# Side-chain swaps in an antibody Fv against snakin-2

The target is snakin-2 isoform X2 from Pentapetalae, possibly a single domain of it: MWQGATSVNTYPPTKIDCGKACAARCVLSKRPNLCNRACGTCCGRCNCVPPGTSGNYESCDCYAQMTTRGNQKKCP

The starting Fv, with its heavy (HC) and light (LC) chains each numbered sequentially: VH: EVQLVESGGGLVQPGGSLRLSCAASGFTLDDYEMHWVRQAPGKGLEWVAYIWDDGTLISYADSVKGRFTISADTSKNTAYLQMNSLRAEDTAVYYCARILWDGDDDIQTNYWGQGTLVTVSS VL: DIQMTQSPSSLSASVGDRVTITCRASQSVLSLLAWYQQKPGKAPKLLIYSASSLQSGVPSRFSGSGSGTDFTLTISSLQPEDFATYYCQQEFSPPYTFGQGTKVEIK

Co-folded model of the target and the binder:
């Protein structure tokens, strides 16, 4: 059976649930509101959040590349 | 003492341009957010734009995308809003605001300027 | 974009009344919701951040509650200086949208 042409570029990627993803990412944070705010801002821009509560930045390059002027990561 | 002072408002014709300034004192632009919020006469508050860390993250309301540009000059501790292709519906008092999350706890403070009036009218 | 809907749009109340204002988000903002008070000719003043945290210097008669999509600002005993317009704002994801406002007037 023919599968349709690759149409990945005809629609934007499915928008992830940033509330759910950020809540999971920030669940161990000592400052959960600050964590969720930064995560929400980064998720809104990148439409992705790395899995787990830390690390795994290679799964979301946009999220990983956001740094402050001092090269500190902006996204938790 | 943190202070924010807006300037640059005034009367401008539709299609014109205006640059607003928000001069900040009493803090350094480190982990700070600078926002523009506007309020049309007799109407509610409308978030317009923000800038983090002199341009690391910038976002705009849909109503102003492509026409307004937010920027910051950290050496002058000042944020700017360049407004081009102005329309009558851009008439508002424009506030700048700074949001700070204090480092040890989830404590937020924010500061607002007094506002500067922009009138877009023939 | 996350839409914020306040209810009611306006209300009349007497000094001493308990006042409740609600704010509903079109999708979850977790607990990242602020409440502002604004008097005519003045900049907005932050009352509550993170849904329920009282800003320093704000009287304890103000309180906030809720999470996810449904939030409430309560004034336990309205005072003369509380006649103002109140706005909620979600703080989770840009654009950081405001509710349309609730005007509280003296009866």
């Amino acid at each position: 059976m023919w599968q349709g042409a690759t149409s990945v570029n005809t629609y934007p990627p499915t928008k992830i649930d940033c509330g759910k993803a950020c809540a999971a990412r920030c669940v161990l944070s000592k400052r959960p509101n600050l964590c969720n705010r930064a995560c929400g801002t980064c998720c809104g821009r990148c439409n992705c959040v790395p899995p787990g509560t830390s690390g795994n930045y290679e799964s979301c390059d946009c999220y990983a590349q956001m740094t402050t002027r001092g090269n500190q990561k902006k996204c938790p | 003492e943190v202070q924010l002072v807006e300037s640059g408002g005034g009367l401008v014709q539709p299609g014109g341009s205006l640059r607003l300034s928000c001069a900040a004192s009493g803090f350094t632009l480190d982990d700070y957010e600078m926002h523009w919020v506007r309020q049309a006469p007799g109407k509610g508050l409308e978030w317009v734009a923000y800038i983090w860390d002199d341009g690391t993250l910038i976002s705009y309301a849909d109503s102003v995308k492509g026409r307004f540009t937010i920027s910051a000059d950290t050496s002058k501790n000042t944020a700017y809003l360049q407004m081009n292709s102005l329309r009558a519906e851009d008439t508002a008092v424009y506030y700048c605001a700074r949001i700070l999350w204090d480092g040890d706890d989830d404590i937020q403070t924010n500061y607002w300027g007094q506002g500067t009036l922009v009138t877009v009218s023939s | 974009d996350i839409q914020m809907t306040q209810s009611p749009s306006s209300l009349s109340a007497s000094v001493g009344d308990r006042v409740t204002i609600t704010c509903r988000a079109s999708q979850s903002v977790l607990s990242l919701l602020a409440w502002y008070q604004q008097k005519p000719g003045k900049a907005p003043k932050l009352l509550i951040y993170s849904a329920s945290s009282l800003q320093s210097g704000v009287p304890s008669r103000f309180s906030g509650s809720g999470s996810g999509t449904d939030f409430t600002l309560t004034i336990s005993s309205l005072q003369p200086e509380d006649f103002a317009t109140y706005y909620c704002q979600q703080e989770f994801s840009p654009p950081y949208t405001f509710g349309q406002g609730t005007k509280v007037e003296i009866k």

All structures and binding effects described here are computed predictions, not measurements.

## 1. HC Glu33→Asp

HC Glu33, in CDR-H1, forms a salt bridge with target Arg37. Shortening it to Asp decreases the binder's predicted affinity, so the starting design remains the parent sequence, the best so far and the basis for the next candidate.

The bridge survives and HC Asp54 gains one to target Lys74, but contacts with target Thr67, Asn33 and Arg37 are lost elsewhere. Reaching Arg37 with a shorter acid may shift the surrounding loops.

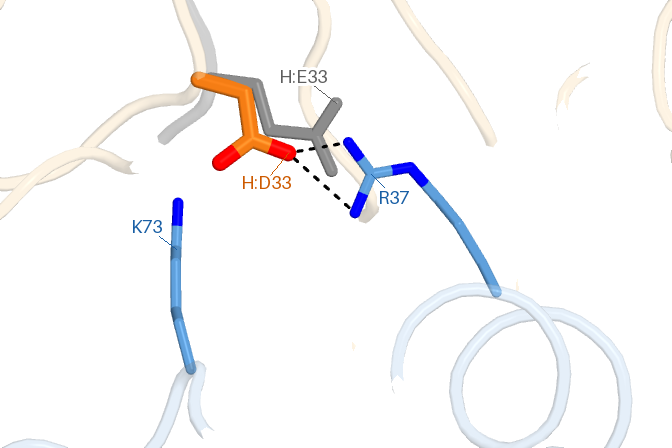
HC Glu33→Asp beside target Arg37 and Lys73, with the old side chain gray, the new one orange and target residues blue. Here and below, any dashes link polar atoms that lie close in one sampled model; the description keeps to bonds found in a majority of the models.

## 2. HC Gly103→Arg

HC Gly103, in CDR-H3, hydrogen-bonds through its backbone to target Arg31. Arg is modeled here, and it appears to leave binding unaffected. The parent sequence stands.

The backbone bond persists, while the long side chain finds no steady partner, which may be why it adds nothing.

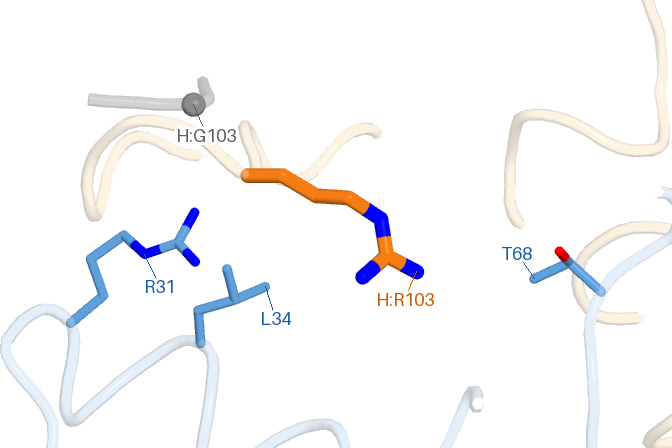
HC Gly103→Arg with target Arg31, Leu34 and Thr68.

## 3. LC Ser93→His

LC Ser93, in CDR-L3, only grazes target Gly40 and Gly44. With His, predicted binding is flat against the parent sequence, and Ser stays.

The ring rests on both helical glycines, but HC Thr56 loses its hydrogen bond to the target Thr67 backbone. Gain and loss may cancel.

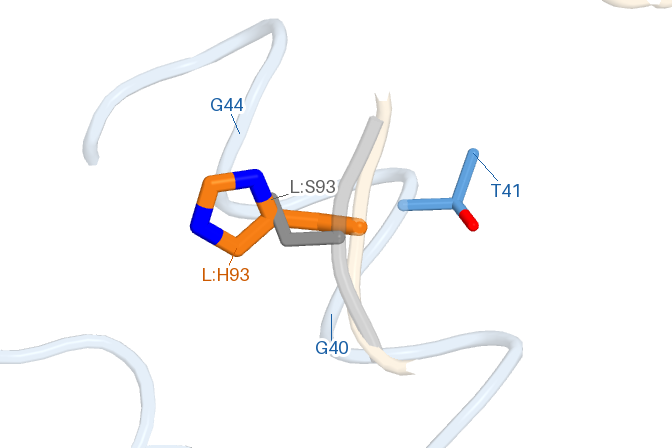
LC Ser93→His with target Gly40, Thr41 and Gly44.

## 4. HC Asp104→Pro

HC Asp104, in CDR-H3, makes glancing contact with target Arg31. The swap to Pro leaves predicted affinity essentially unaltered and is not kept.

Pro merely brushes target Lys30. HC Trp101 gains a backbone hydrogen bond to target Arg31 as LC Ser50 leaves target Asn33, apparently an even trade.

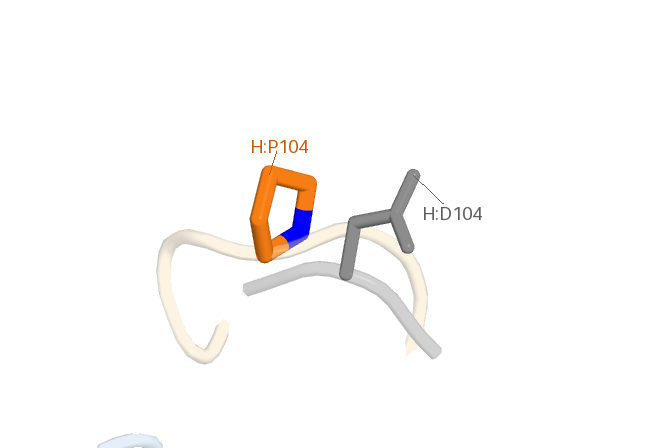
HC Asp104→Pro, with no target residue near enough to draw.

## 5. HC Gly103→Lys

This candidate places Lys at HC Gly103, whose backbone bonds to target Arg31. In the model it appears to enhance binding, and it becomes the parent sequence.

The backbone bond remains, and HC Thr56 loses its bond to target Thr67. These contacts do not explain the gain, nor does positive charge alone, since Arg brought no benefit.

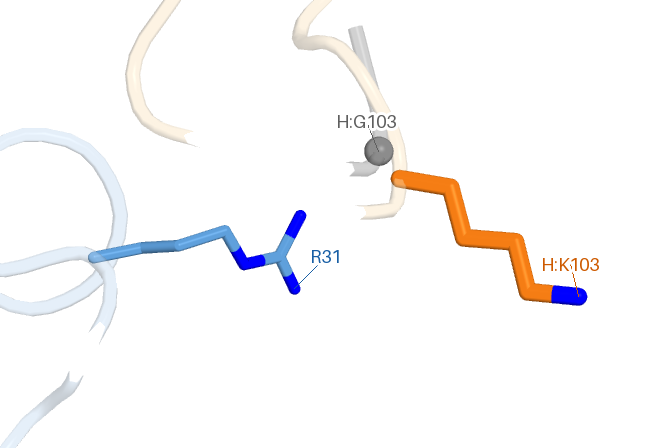
HC Gly103→Lys with target Arg31.

## 6. LC Phe92→Lys

LC Phe92, in CDR-L3, lies across target Cys18, Gly19, Cys22, Asn36 and Gly40. With Lys, predicted binding is far down against the parent sequence, so Phe is retained.

The model cannot place the binder reliably, leaving no new contacts to read. The helical patch of cysteines and glycines probably suits a broad nonpolar ring and offers little to compensate a buried charge.

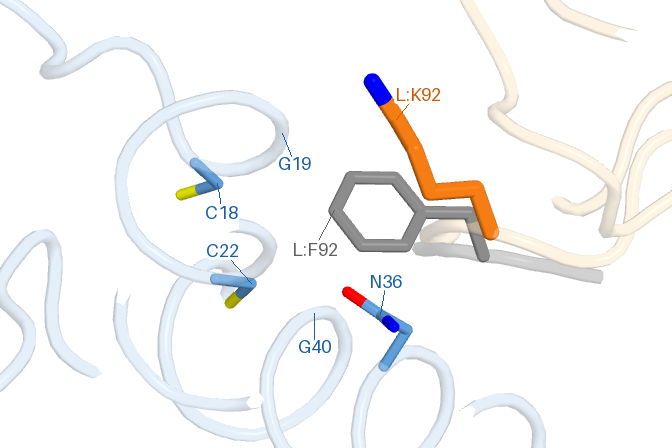
LC Phe92→Lys with target Cys18, Gly19, Cys22, Asn36 and Gly40.

## 7. HC Trp52→Asp

HC Trp52, in CDR-H2, leans against target Ala38 and Lys74. The swap to Asp increases predicted affinity and joins HC Lys103 in the parent sequence.

Asp forms a salt bridge with Lys74. Nearby, HC Asp54 exchanges its salt bridge to target Arg69 for backbone-mediated hydrogen bonds with that residue and contact with target Thr68. A small acid likely both complements the lysine and lets the two loops settle together.

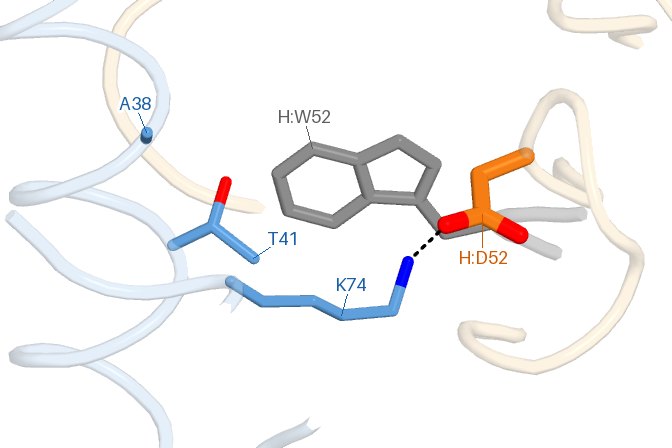
HC Trp52→Asp with target Ala38, Thr41 and Lys74.

## 8. HC Glu33→Asp, LC Leu30→Gln and LC Leu32→Trp

HC Glu33 pairs with target Arg37. In CDR-L1, LC Leu30 touches target Gly19, Ala23 and Asn36, and LC Leu32 touches target Asn33, Asn36 and Arg37. Modeled together, the three swaps appear to impair binding, and none is kept.

HC Asp33 has no steady contact, although HC Asp106 now bridges to Arg37. Gln hydrogen-bonds to Asn36 and the Gly19 backbone but leaves Ala23, while Trp loses Asn36. The HC swap was unfavorable alone and may contribute, but the three effects cannot be separated.

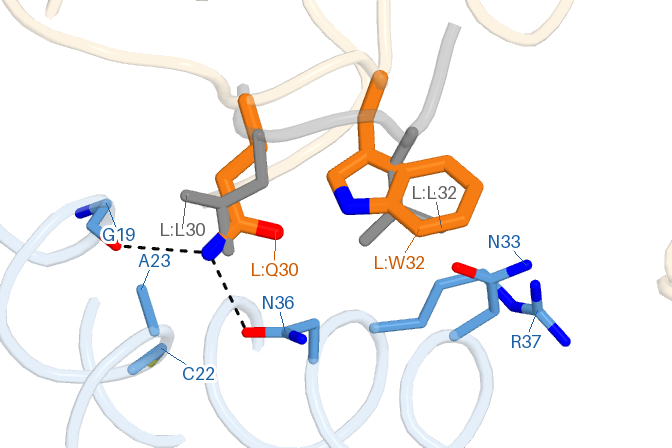
LC Leu30→Gln and Leu32→Trp with target Gly19, Cys22, Ala23, Asn33, Asn36 and Arg37.

## 9. HC Asp52→Trp, HC Lys103→Gly and LC Leu32→Ile

HC Asp52 pairs with target Lys74, HC Lys103 contacts target Arg31 and now Leu34, and LC Leu32 covers target Asn33, Asn36 and Arg37. With all three swapped, predicted binding falls far below that of the parent sequence, which stands.

Ile keeps the partners of Leu, but the Asp52 salt bridge, the Lys103 contact with Leu34 and the hold of HC Asp54 on target Thr68 and Arg69 disappear. Undoing two favorable swaps plausibly explains much of the drop, and the share due to Ile is unknown.

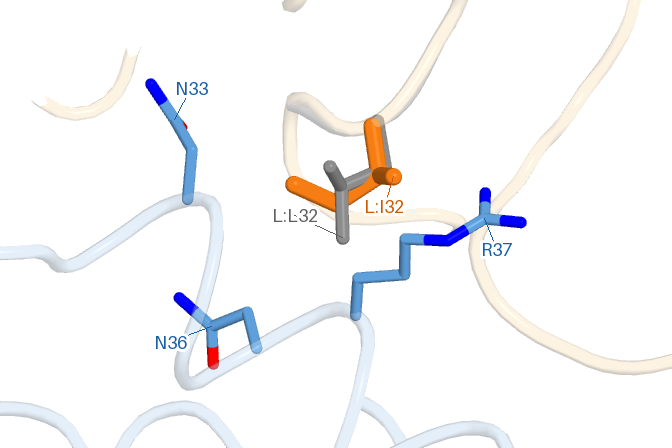
LC Leu32→Ile with target Asn33, Asn36 and Arg37.

## 10. HC Ile58→Thr

HC Ile58, in CDR-H2, makes a backbone hydrogen bond to target Arg45. The swap to Thr does not appreciably alter predicted affinity, and the parent sequence is unchanged.

The bond persists, and HC Leu57 gains contact with Arg45. Because position 58 interacts through its main chain, the side chain probably matters little here.

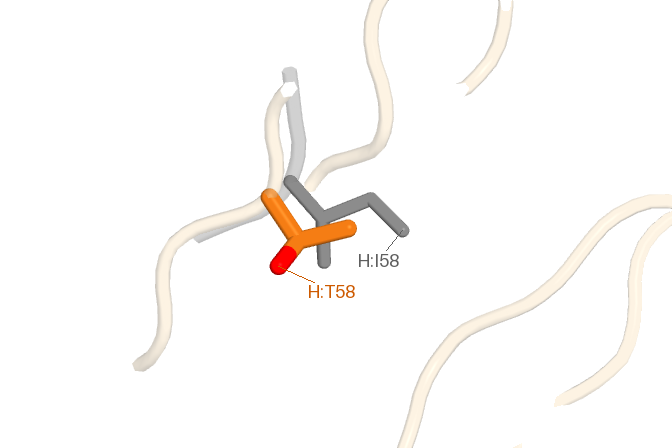
HC Ile58→Thr, with no target residue within drawing range.

## 11. HC Ile58→Thr, HC Gln108→Leu and LC Tyr96→Phe

HC Ile58 bonds to target Arg45, while HC Gln108, in CDR-H3, has no lasting target contact. LC Tyr96, in CDR-L3, rests on target Arg37 and hydrogen-bonds to target Thr41. The modeled combination appears to enhance binding, and all three swaps enter the parent sequence.

Thr keeps the backbone bond, Leu stays off the target, and Phe retains Arg37 while giving up the Thr41 bond. HC Leu57 gains contact with Arg45, and HC Trp101 with target Asn33 and Leu34. Closer packing may underlie the gain. Thr58 was neutral alone, and no single swap can be credited.

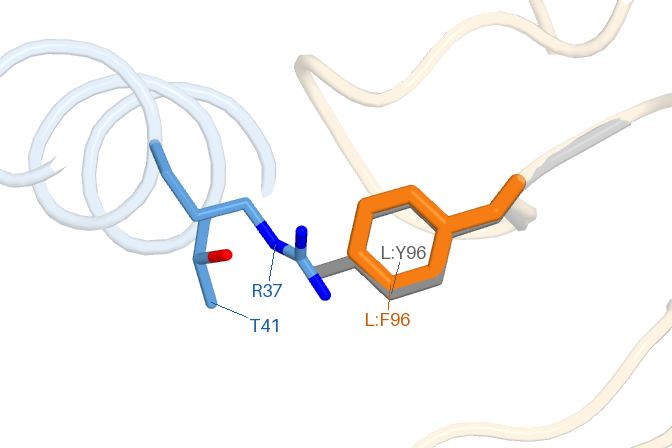
LC Tyr96→Phe with target Arg37 and Thr41.

## 12. LC Leu32→Lys

LC Leu32 sits against the target helix at Asn33, Asn36 and Arg37. With Lys, predicted binding is sharply down against the parent sequence, and Leu stays.

Lys touches Asn33 and bonds to its backbone but abandons the other two. HC Trp101 and HC Asp106 also lose interactions with Asn33. A positive charge near Arg37, replacing nonpolar packing, is a likely cause.

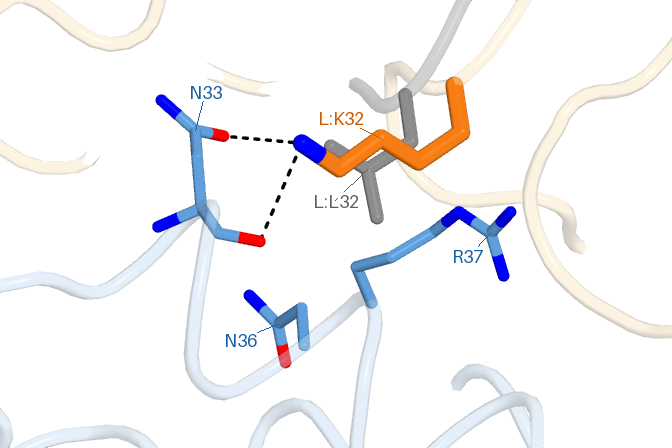
LC Leu32→Lys with target Asn33, Asn36 and Arg37.

## 13. HC Tyr50→Arg, LC Ser28→Thr and LC Phe92→Tyr

HC Tyr50, in CDR-H2, skims target Thr41, and LC Ser28, in CDR-L1, skims target Gly19. LC Phe92 covers the target's cysteine and glycine patch. As modeled, these swaps appear to impair binding severely, and all are dropped.

No dependable bound arrangement emerges. The added hydroxyl at LC position 92 might crowd the patch, or Arg might be repelled by the basic target surface, but neither effect is isolated.

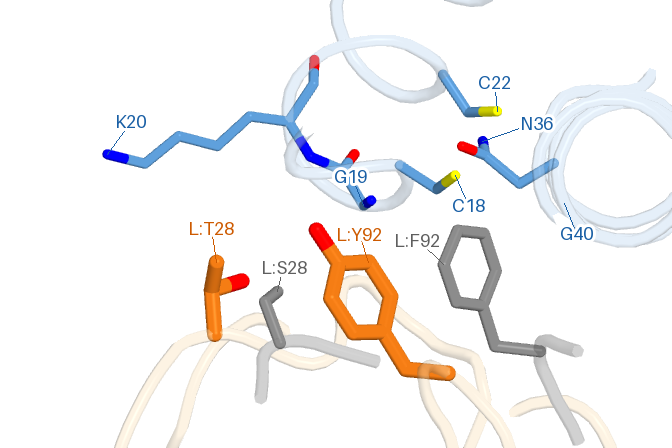
LC Phe92→Tyr and Ser28→Thr with target Cys18, Gly19, Lys20, Cys22, Asn36 and Gly40.

## 14. LC Gln27→Asn

LC Gln27, in CDR-L1, just reaches target Lys15. With Asn, predicted binding is level with the parent sequence, which keeps Gln.

The shorter amide makes no steady contact, suggesting that this peripheral touch contributes little.

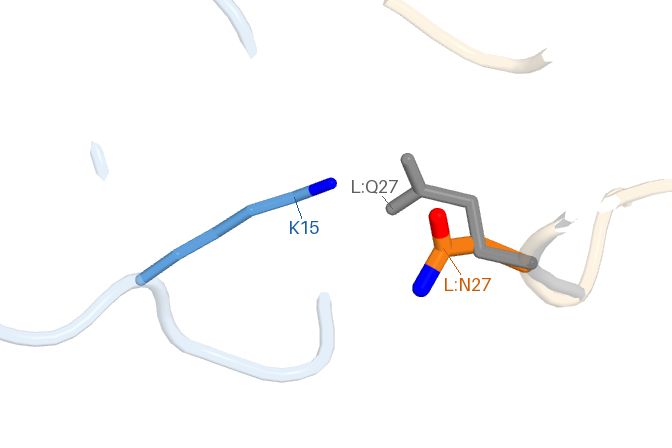
LC Gln27→Asn with target Lys15.

## 15. HC Asp52→Tyr

HC Asp52 forms a salt bridge with target Lys74. The swap to Tyr decreases predicted affinity and is discarded.

The ring lies against target Thr68 and Lys74, but the bridge is gone. HC Asp54 and HC Thr56 also lose their bonds to Lys74, and Asp54 loses one to target Arg69. As with Trp, aromatic packing seems a poor substitute for this polar network.

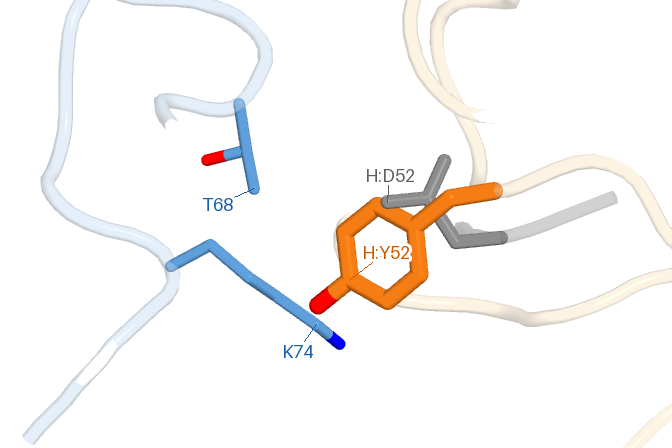
HC Asp52→Tyr with target Thr68 and Lys74.

## 16. LC Leu32→Phe

LC Leu32 contacts target Asn33, Asn36 and Arg37. Phe is modeled in its place and appears to impair binding, so the parent sequence stands.

Phe reaches the same residues, yet HC Trp101, HC Asp106 and LC Leu30 lose packing against target Leu34, Arg31 and Ala23, respectively. The larger ring may prop the interface apart.

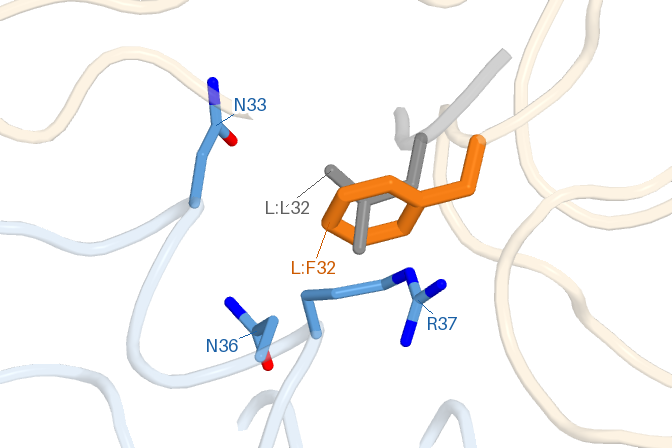
LC Leu32→Phe with target Asn33, Asn36 and Arg37.

## 17. HC Asp54→Glu, LC Leu30→Asn and LC Leu32→Gln

HC Asp54, in CDR-H2, engages target Thr68, Arg69 and Lys74. The two LC leucines together cover target Gly19, Ala23, Asn33, Asn36 and Arg37. With all three swaps, predicted binding is far down, and the parent sequence is retained.

Glu keeps Thr68 but loses part of the hold on Arg69, and its Lys74 bridge passes to HC Asp53. The new amides hydrogen-bond to Gly19, Asn36 and Asn33 but leave Ala23 and Arg37. Added hydrogen bonds apparently fail to repay the lost fit, though no one swap can be blamed.

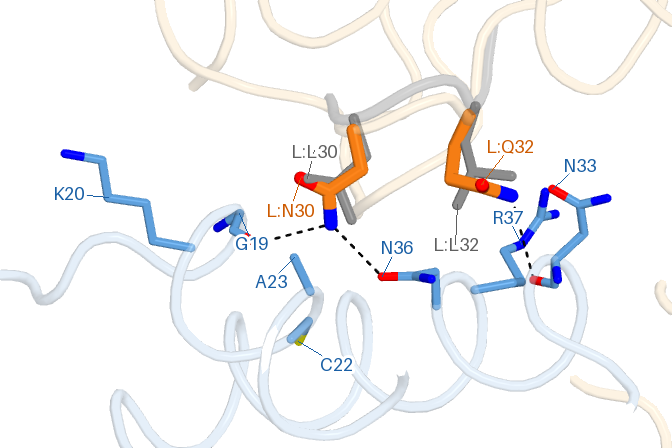
LC Leu30→Asn and Leu32→Gln with target Gly19, Lys20, Cys22, Ala23, Asn33, Asn36 and Arg37.

## The resulting design

Candidate 11 is the best overall, with a confidently modeled interface and far better predicted binding than the start. It carries HC Trp52→Asp, Ile58→Thr, Gly103→Lys and Gln108→Leu, together with LC Tyr96→Phe.

Its sequence: VH: EVQLVESGGGLVQPGGSLRLSCAASGFTLDDYEMHWVRQAPGKGLEWVAYIDDDGTLTSYADSVKGRFTISADTSKNTAYLQMNSLRAEDTAVYYCARILWDKDDDILTNYWGQGTLVTVSS VL: DIQMTQSPSSLSASVGDRVTITCRASQSVLSLLAWYQQKPGKAPKLLIYSASSLQSGVPSRFSGSGSGTDFTLTISSLQPEDFATYYCQQEFSPPFTFGQGTKVEIK

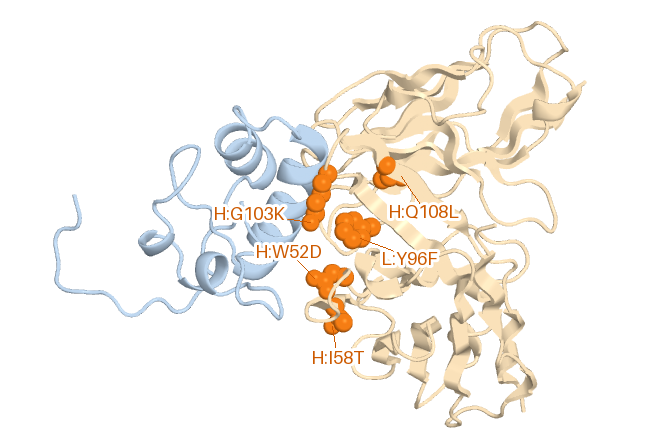
The whole final complex, with the target pale blue, the binder pale orange and side chains that differ from the start as orange spheres.

## What snakin-2 asks of a binder

The predictions favor acids opposite the target's Arg37 and Lys74, and size matters. Glu serves better than Asp at HC 33, facing Arg37. At HC 52, Asp outperforms Trp and Tyr, joining HC Asp54 and Thr56 around Lys74.

Against the target helices, they favor nonpolar side chains: LC Phe92 on the cysteine and glycine patch, and LC Leu32 on Asn33, Asn36 and Arg37. LC Leu30 and Phe96 extend this surface, though their positions vary only in combinations. In CDR-H3, HC Trp101 and Asp106, never swapped, hold the target around Asn33 and Leu34, and Lys is preferred at HC 103 for reasons the contacts leave unclear.

The predictions disfavor Lys at LC 32 or 92 most clearly, and also aromatic bulk at LC 32 or HC 52. Single swaps at lightly touching positions (LC 27, LC 93 and HC 104) change little. A new contact is best judged together with what its neighbors lose.